User: What chemical problem does this site on a Hyphomicrobiales aldo/keto reductase pose for a nanobody?

Target: MADVGAAVRAAGIARSQIFITTKVWVSNYSGSRFMASVDQSLADLQTDYIDLLLVHWPHGGASIAEQIEGLNRAVESGRVRHIGVSNYNSEMLRAATALSKHLLITNQVEYHPFLDQSAVLAQLAAERSSLMAYCGMAVGRVFETDLLASIAARRQRSVAQVVLRWLIQQERGVALSRTENIERIRSNTRIFDFLLTDDEMAAISALGAPGSRIVNPPHLAPDWD

Starting nanobody: QVQLQESGGGLVQPGGSLTLSCAASGYTYNIIDMGWFRQAPGKENEGVAAIDIGVGRATYADSVKGRFTISRDNAKDTVYLRMNSLKPEDTAIYYCASKTLLFAGLNVYAYWGQGTQVTVSS

Computed backbone of the complex, before any changes:
Amino acid sequence: MADVGAAVRAAGIARSQIFITTKVWVSNYSGSRFMASVDQSLADLQTDYIDLLLVHWPHGGASIAEQIEGLNRAVESGRVRHIGVSNYNSEMLRAATALSKHLLITNQVEYHPFLDQSAVLAQLAAERSSLMAYCGMAVGRVFETDLLASIAARRQRSVAQVVLRWLIQQERGVALSRTENIERIRSNTRIFDFLLTDDEMAAISALGAPGSRIVNPPHLAPDWD
Amino acid sequence: QVQLQESGGGLVQPGGSLTLSCAASGYTYNIIDMGWFRQAPGKENEGVAAIDIGVGRATYADSVKGRFTISRDNAKDTVYLRMNSLKPEDTAIYYCASKTLLFAGLNVYAYWGQGTQVTVSS
């Protein structure tokens, strides 16, 4: 296997060493506001491209068709490298994929041990796309959970590292969103040098319970699967 | 999770052509970019060409622009590097590499093939 460190030093610019994700807010979905929002983000970030552009919520601004049209224009213009959606349920994701001329590489949704996303994961697999998790620590609930603490002790890892490992070890791989929670963990990211057993993976997944969704703003969020 | 297998290397005369292939297997749904890198004897590894999985935007090192073309076949999870007008300085081990969304926060090519030798000599 070739040296990963040598690949990082390949003839890239300092900007090329950073992966930037940004979102379009619902009020900017229509008309010229979509591209104006992207251009404002580029100006604010002082860069000529974004790596991943997402729409923020499916409701509250414009139809799914308008959202997808805006995403397609943005990627075709060269302003963004990749596009995706956030907070879509399975039906919306299927509709968005049918409307898009370009691959929607992700649906960013709340996902943690207490929130089952089997339906969204199944639809993403059908669309050759991936889930990107936000609120993976369930706003601290994971640190109050005896099962997770016991696995962490056995693996000589933190609870956060166990949860992150559970996310990335899933069959289709679950990507992590960039959040302040992840920055507390990332400085020494010992999540790539161990594995959870199949029993540990199943036990963590079995923590799922009704009523565990944390981020569910009325008027923006869909009917969930 | 992702395995990459290069093929198509070999010995070719100056001015000749080769096409390299890189087939991805495993959990390929997370791949967002694929690229070709090369390492000549005694030199650092350098980027040659890259292509994104979305719109297929290609980028090239200055030393190969106009001579090399990267392309993809998403149905086969395969990228190609068509190399024309080969020069002795193109002699190197060529590696295929991929970026995945799983590691996007690190922004690295996390998966690499074993490499294929290209030798340009008379």

Model: The site mixes nonpolar side chains with charged residues and loop backbone, so a binder must cover greasy surface without leaving buried polar groups unpaired. Every structure and outcome here is computed, with verdicts resting on a predicted interface score rather than an experiment. Numbering is sequential along each chain, not by an antibody scheme.

User: What does Phe103His do in the binder's CDR3?

Model: This variant is superior by the score and becomes the parent sequence. Both rings lie against target Phe192, so histidine keeps that contact while adding polarity. Binder Leu102 also gains contact with target Gly173, and binder Asn107 forms a backbone-to-backbone hydrogen bond with target Gln17, suggesting a better-seated loop.

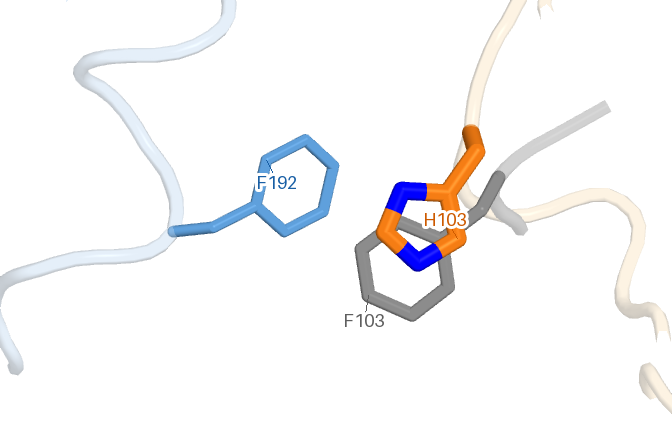
Phe103His beside target Phe192, with the old side chain gray, the new one orange and target residues blue. Throughout, dashed lines are the polar contacts of just the one model drawn; the description keeps to bonds found in a majority of the models.

User: What about Ile32Gln with Asn107Thr?

Model: The pair is far inferior by the score. In the parent sequence, Ile32 in CDR1 rests against target Phe19 and His82, while Asn107 lies along target residues 17 to 19 and hydrogen-bonds to target Ser16, Gln17 and Asp51. The variant cannot be placed reliably, so lost packing and broken hydrogen bonds are only possible causes.

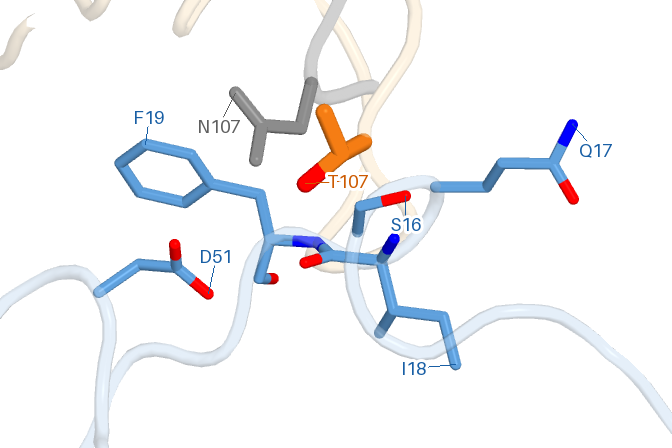
Asn107Thr with target Ser16, Gln17, Ile18, Phe19 and Asp51.

User: And Asp33Thr together with Gly54Tyr?

Model: By the score, this is far inferior. Asp33 originally grazes target His82, and Gly54 in CDR2 grazes target Leu103. Tyrosine may need more room than is available, but the variant's placement is uncertain, and removing the aspartate's charge could also matter.

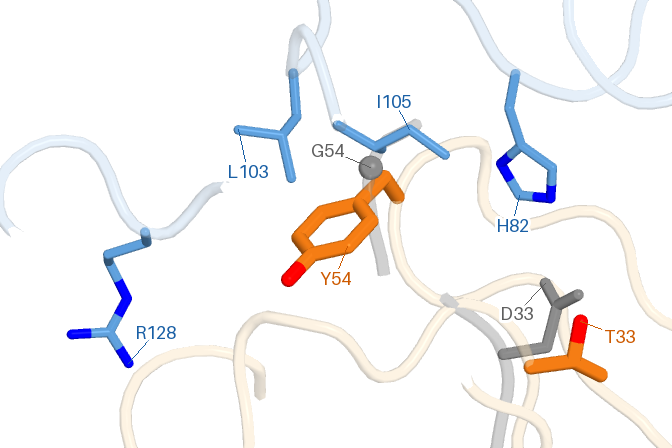
Gly54Tyr and Asp33Thr with target His82, Leu103, Ile105 and Arg128.

User: How do Tyr29Asp and Gly105Tyr fare?

Model: They come out about level, and the parent sequence stays. Tyr29 lies against target Ala125, Arg128, Ser129 and Arg172, hydrogen-bonding to the last. Aspartate covers less, but keeps Arg128 and forms a salt bridge with Arg172. Tyr105 trades glycine's backbone hydrogen bond to target Phe19 for scattered light contacts. Gains and losses may cancel.

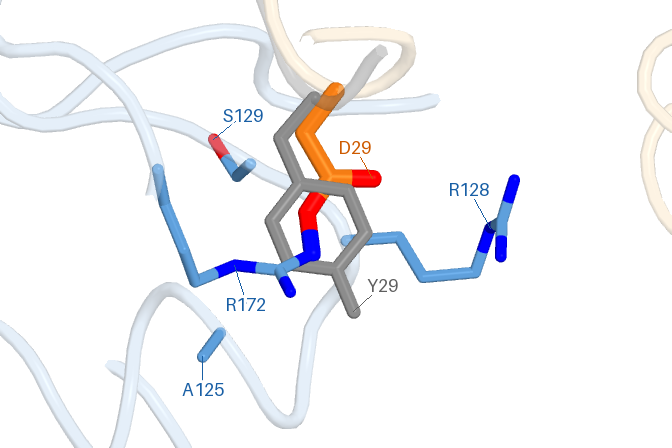
Tyr29Asp with target Ala125, Arg128, Ser129 and Arg172.

User: What happens with Asn30Tyr and Asn107Leu?

Model: The score marks this variant as far inferior. Position 30's hydrogen bonds move from the backbone of target Arg172 and Gly173 to that of Ile168 and Val174, while binder Tyr27 and Leu102 lose target Gly173. Leu107 merely brushes target Gln17. Its side chain cannot replace asparagine's hydrogen bonds, which plausibly contributes.

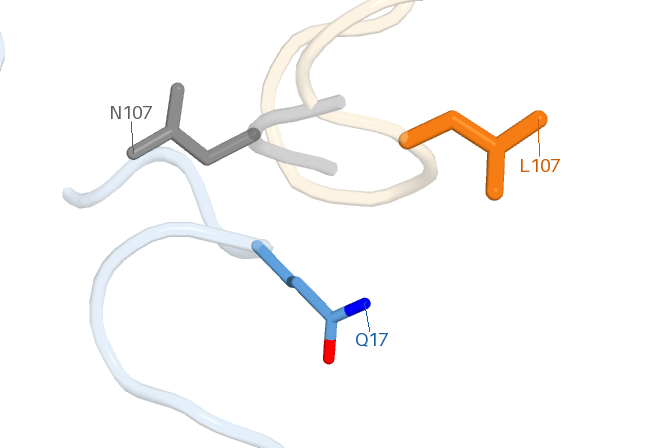
Asn107Leu near target Gln17, with the old binder laid onto the new pose.

User: What of Asp52Lys plus Asn107Val?

Model: That combination is far inferior by the score. Lysine lengthens a CDR2 side chain that sits against target His82 and reverses its charge. Valine removes the amide serving the target's Ser16 backbone and Asp51. Either could hurt, but no dependable binding geometry emerges to show how.

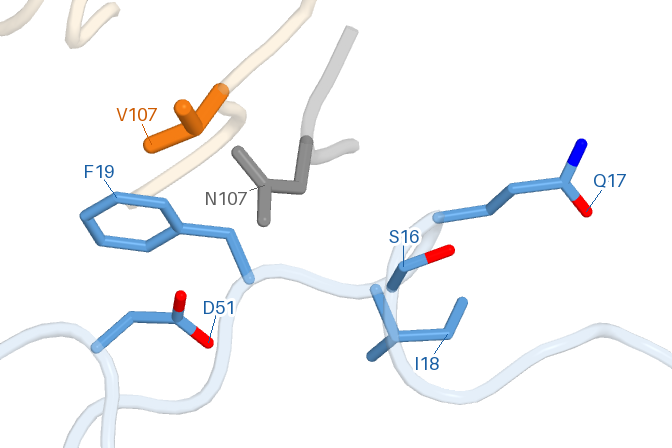
Asn107Val laid onto the parent's pose, with target Ser16, Gln17, Ile18, Phe19 and Asp51.

User: How does Leu102Phe with Leu106Val compare?

Model: It is inferior by the score. Leu102 meets target Ile168 and Gly173, whereas phenylalanine keeps only Ile168. Position 106 skims target Gln17 and Phe19 either way. The flat ring may fit less well than leucine, though neither change is isolated.

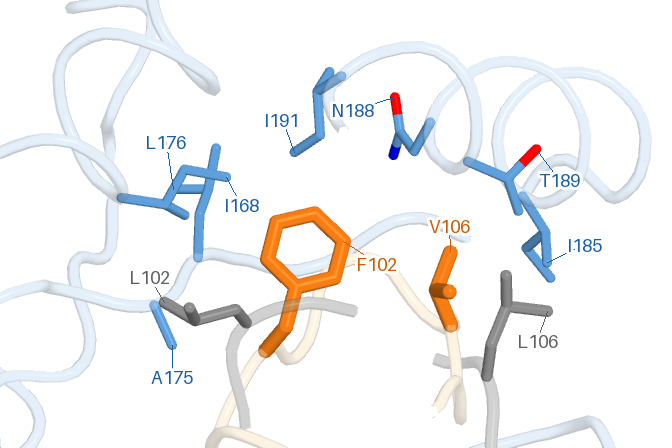
Leu102Phe and Leu106Val amid target residues including Ile168, Ala175 and Ile185.

User: What does Gly54Arg do alone?

Model: It makes the design far inferior by the score. Glycine hardly reaches target Leu103; arginine presses against target His82, Leu103 and Ile105 and hydrogen-bonds to the Arg128 backbone. The binder shifts, and although its Asp33 gains a salt bridge with target Arg81, its Tyr29, Val55 and Leu102 lose their packing against target Arg172, His102 and Gly173, respectively. Bulk here seems to win local contacts at the expense of the wider fit.

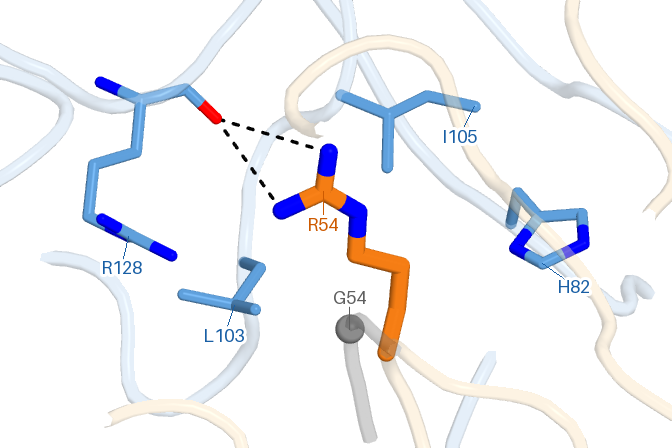
Gly54Arg with target His82, Leu103, Ile105 and Arg128.

User: And Thr100Ser with Gly105Pro?

Model: Together they are superior by the score, and both enter the parent sequence. Neither residue at 100 contacts the target consistently, and proline retains glycine's backbone hydrogen bond with target Phe19. The contacts therefore don't explain the gain. Proline might steady CDR3, but serine could contribute too.

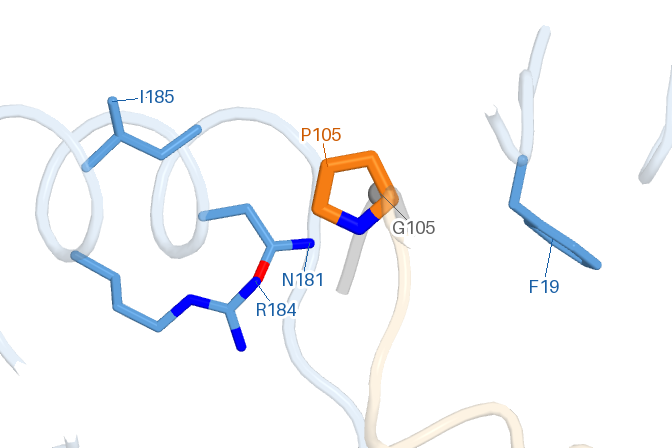
Gly105Pro with target Phe19, Asn181, Arg184 and Ile185.

User: What comes of Asn30Ser and Val55Ala?

Model: This variant is inferior to the new parent sequence by the score. Asn30 lightly touches target Ser130, Arg172 and Gly173, while serine reaches only Ser130. Val55 rests on target Val75 and His102, while alanine loses Val75. The smaller side chains probably cover too little surface.

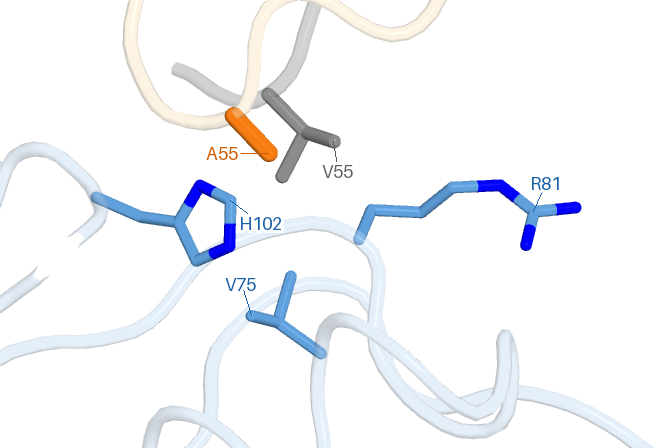
Val55Ala with target Val75, Arg81 and His102.

User: How about Asn30Gly with Gly54Leu?

Model: The result is far inferior by the score. Gly30 keeps only a faint contact with target Ser130, and Leu54 now leans on target His82 and Leu103. The binder moves, separating its Asp52 from target His82 and its Val55 from target Val75, and breaking Tyr27's hydrogen bond to the target's Gln169 backbone. The resemblance to Gly54Arg suggests crowding at 54, though Gly30 may share responsibility.

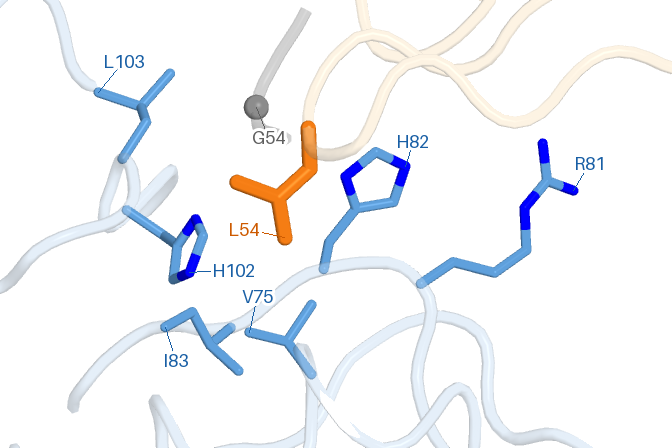
Gly54Leu with target residues including Val75, His82 and Leu103.

User: What is the effect of Leu106Phe?

Model: The score is essentially unchanged, so leucine stays. Leucine skims target Gln17 and Phe19, and phenylalanine skims Gln17 and Arg184. Neither appears engaged enough for the difference to matter.

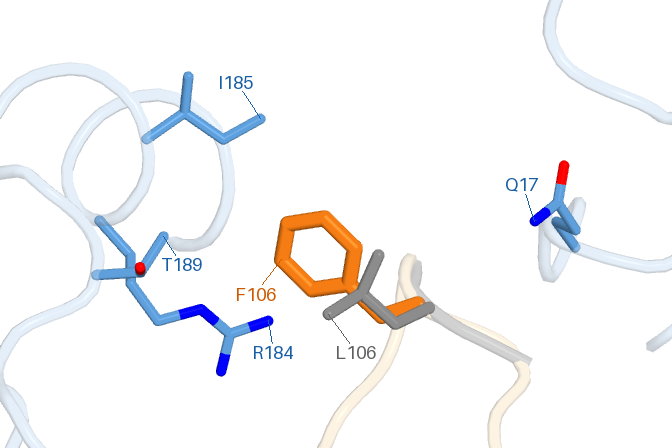
Leu106Phe with target Gln17, Arg184, Ile185 and Thr189.

User: And Leu102Ile alongside His103Met?

Model: By the score, they are far inferior. Isoleucine keeps target Ile168, Gly173 and Val174 but exchanges Phe192 for Ala175; methionine, like histidine, meets target Phe192. Binder Pro105 and Asn107 lose their backbone pairing with target Phe19 and Gln17. In CDR1, Tyr29 and Asn30 gain hydrogen bonds to target Arg172, and Tyr27 switches from the target's Gln169 backbone to Glu171. The disturbed CDR3 pairing may outweigh those gains.

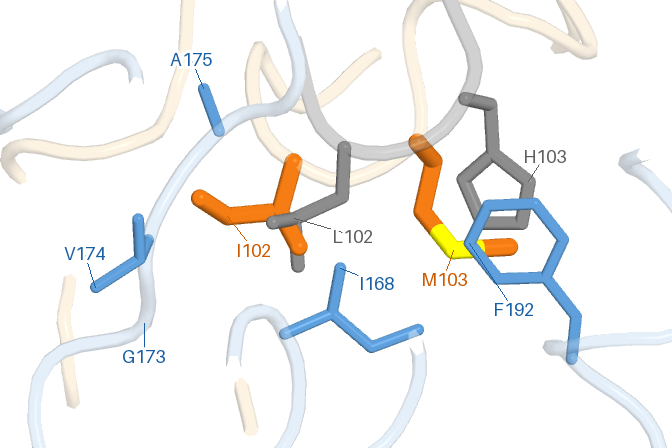
Leu102Ile and His103Met with target Ile168, Gly173, Val174, Ala175 and Phe192.

User: What do Asn30Thr and Val55Tyr give?

Model: They give a variant that is superior by the score, and both are kept. Threonine settles against target Gly173, which asparagine only brushes. Tyrosine preserves valine's contacts with target Val75 and His102 and extends to Glu76. Fuller surface coverage is a plausible reason, though the credit cannot be divided.

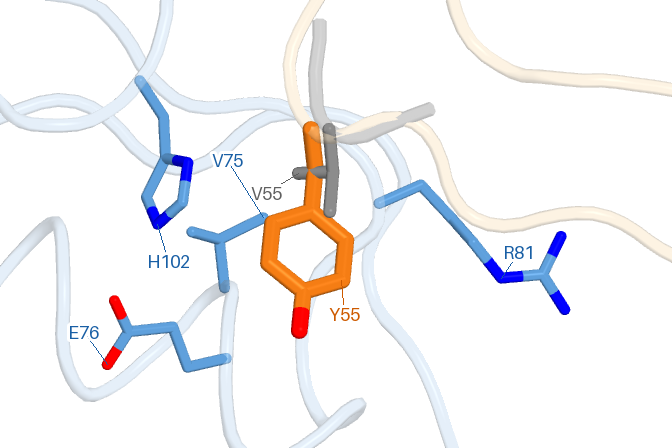
Val55Tyr with target Val75, Glu76, Arg81 and His102.

User: Which design comes out best overall?

Model: The one carrying Asn30Thr, Val55Tyr, Thr100Ser, Phe103His and Gly105Pro. It is far superior to the start by the score, and its interface is predicted with confidence.

Its sequence: QVQLQESGGGLVQPGGSLTLSCAASGYTYTIIDMGWFRQAPGKENEGVAAIDIGYGRATYADSVKGRFTISRDNAKDTVYLRMNSLKPEDTAIYYCASKSLLHAPLNVYAYWGQGTQVTVSS

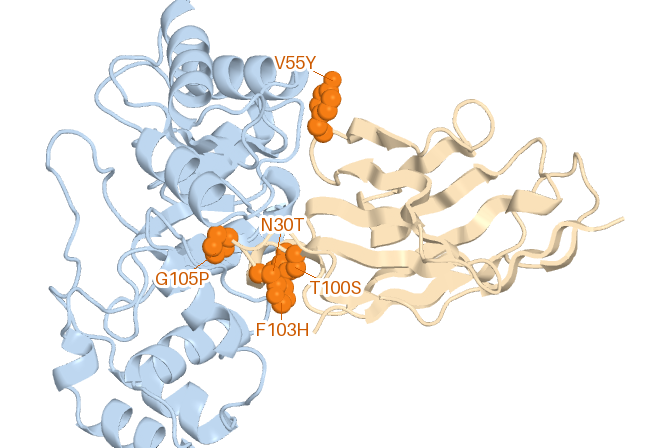
The final complex, with the target pale blue, the binder pale orange and side chains that differ from the start as orange spheres.

User: So what does this target want from a binder?

Model: The predictions favor a largely nonpolar CDR3 core supported by backbone hydrogen bonds. Binder Leu101, never varied, nestles among target Phe19, Ile105, Thr106, Met132 and Ala175. Leucine suits position 102 beside target Ile168, and histidine is preferred to phenylalanine at 103 against target Phe192. Binder Pro105 and Asn107 hold the target backbone from Ser16 to Phe19, where a small amide at 107 appears well suited.

Around that core, the modelled interface uses aromatic binder residues Tyr27, Tyr29 and Tyr55 for broad coverage, compact Thr30 against target Gly173, and nonpolar Ile32 against target Phe19. Among the binder's acidic residues, Asp33 and Asp52 meet target His82, and framework Asp77 pairs with target Arg128.

The predictions argue for keeping glycine at 54 and avoiding bulk there. They also discourage replacing Asn107 or Leu102, or shrinking position 55, although that evidence comes only from paired changes. New contacts seem useful only when the surrounding fit survives.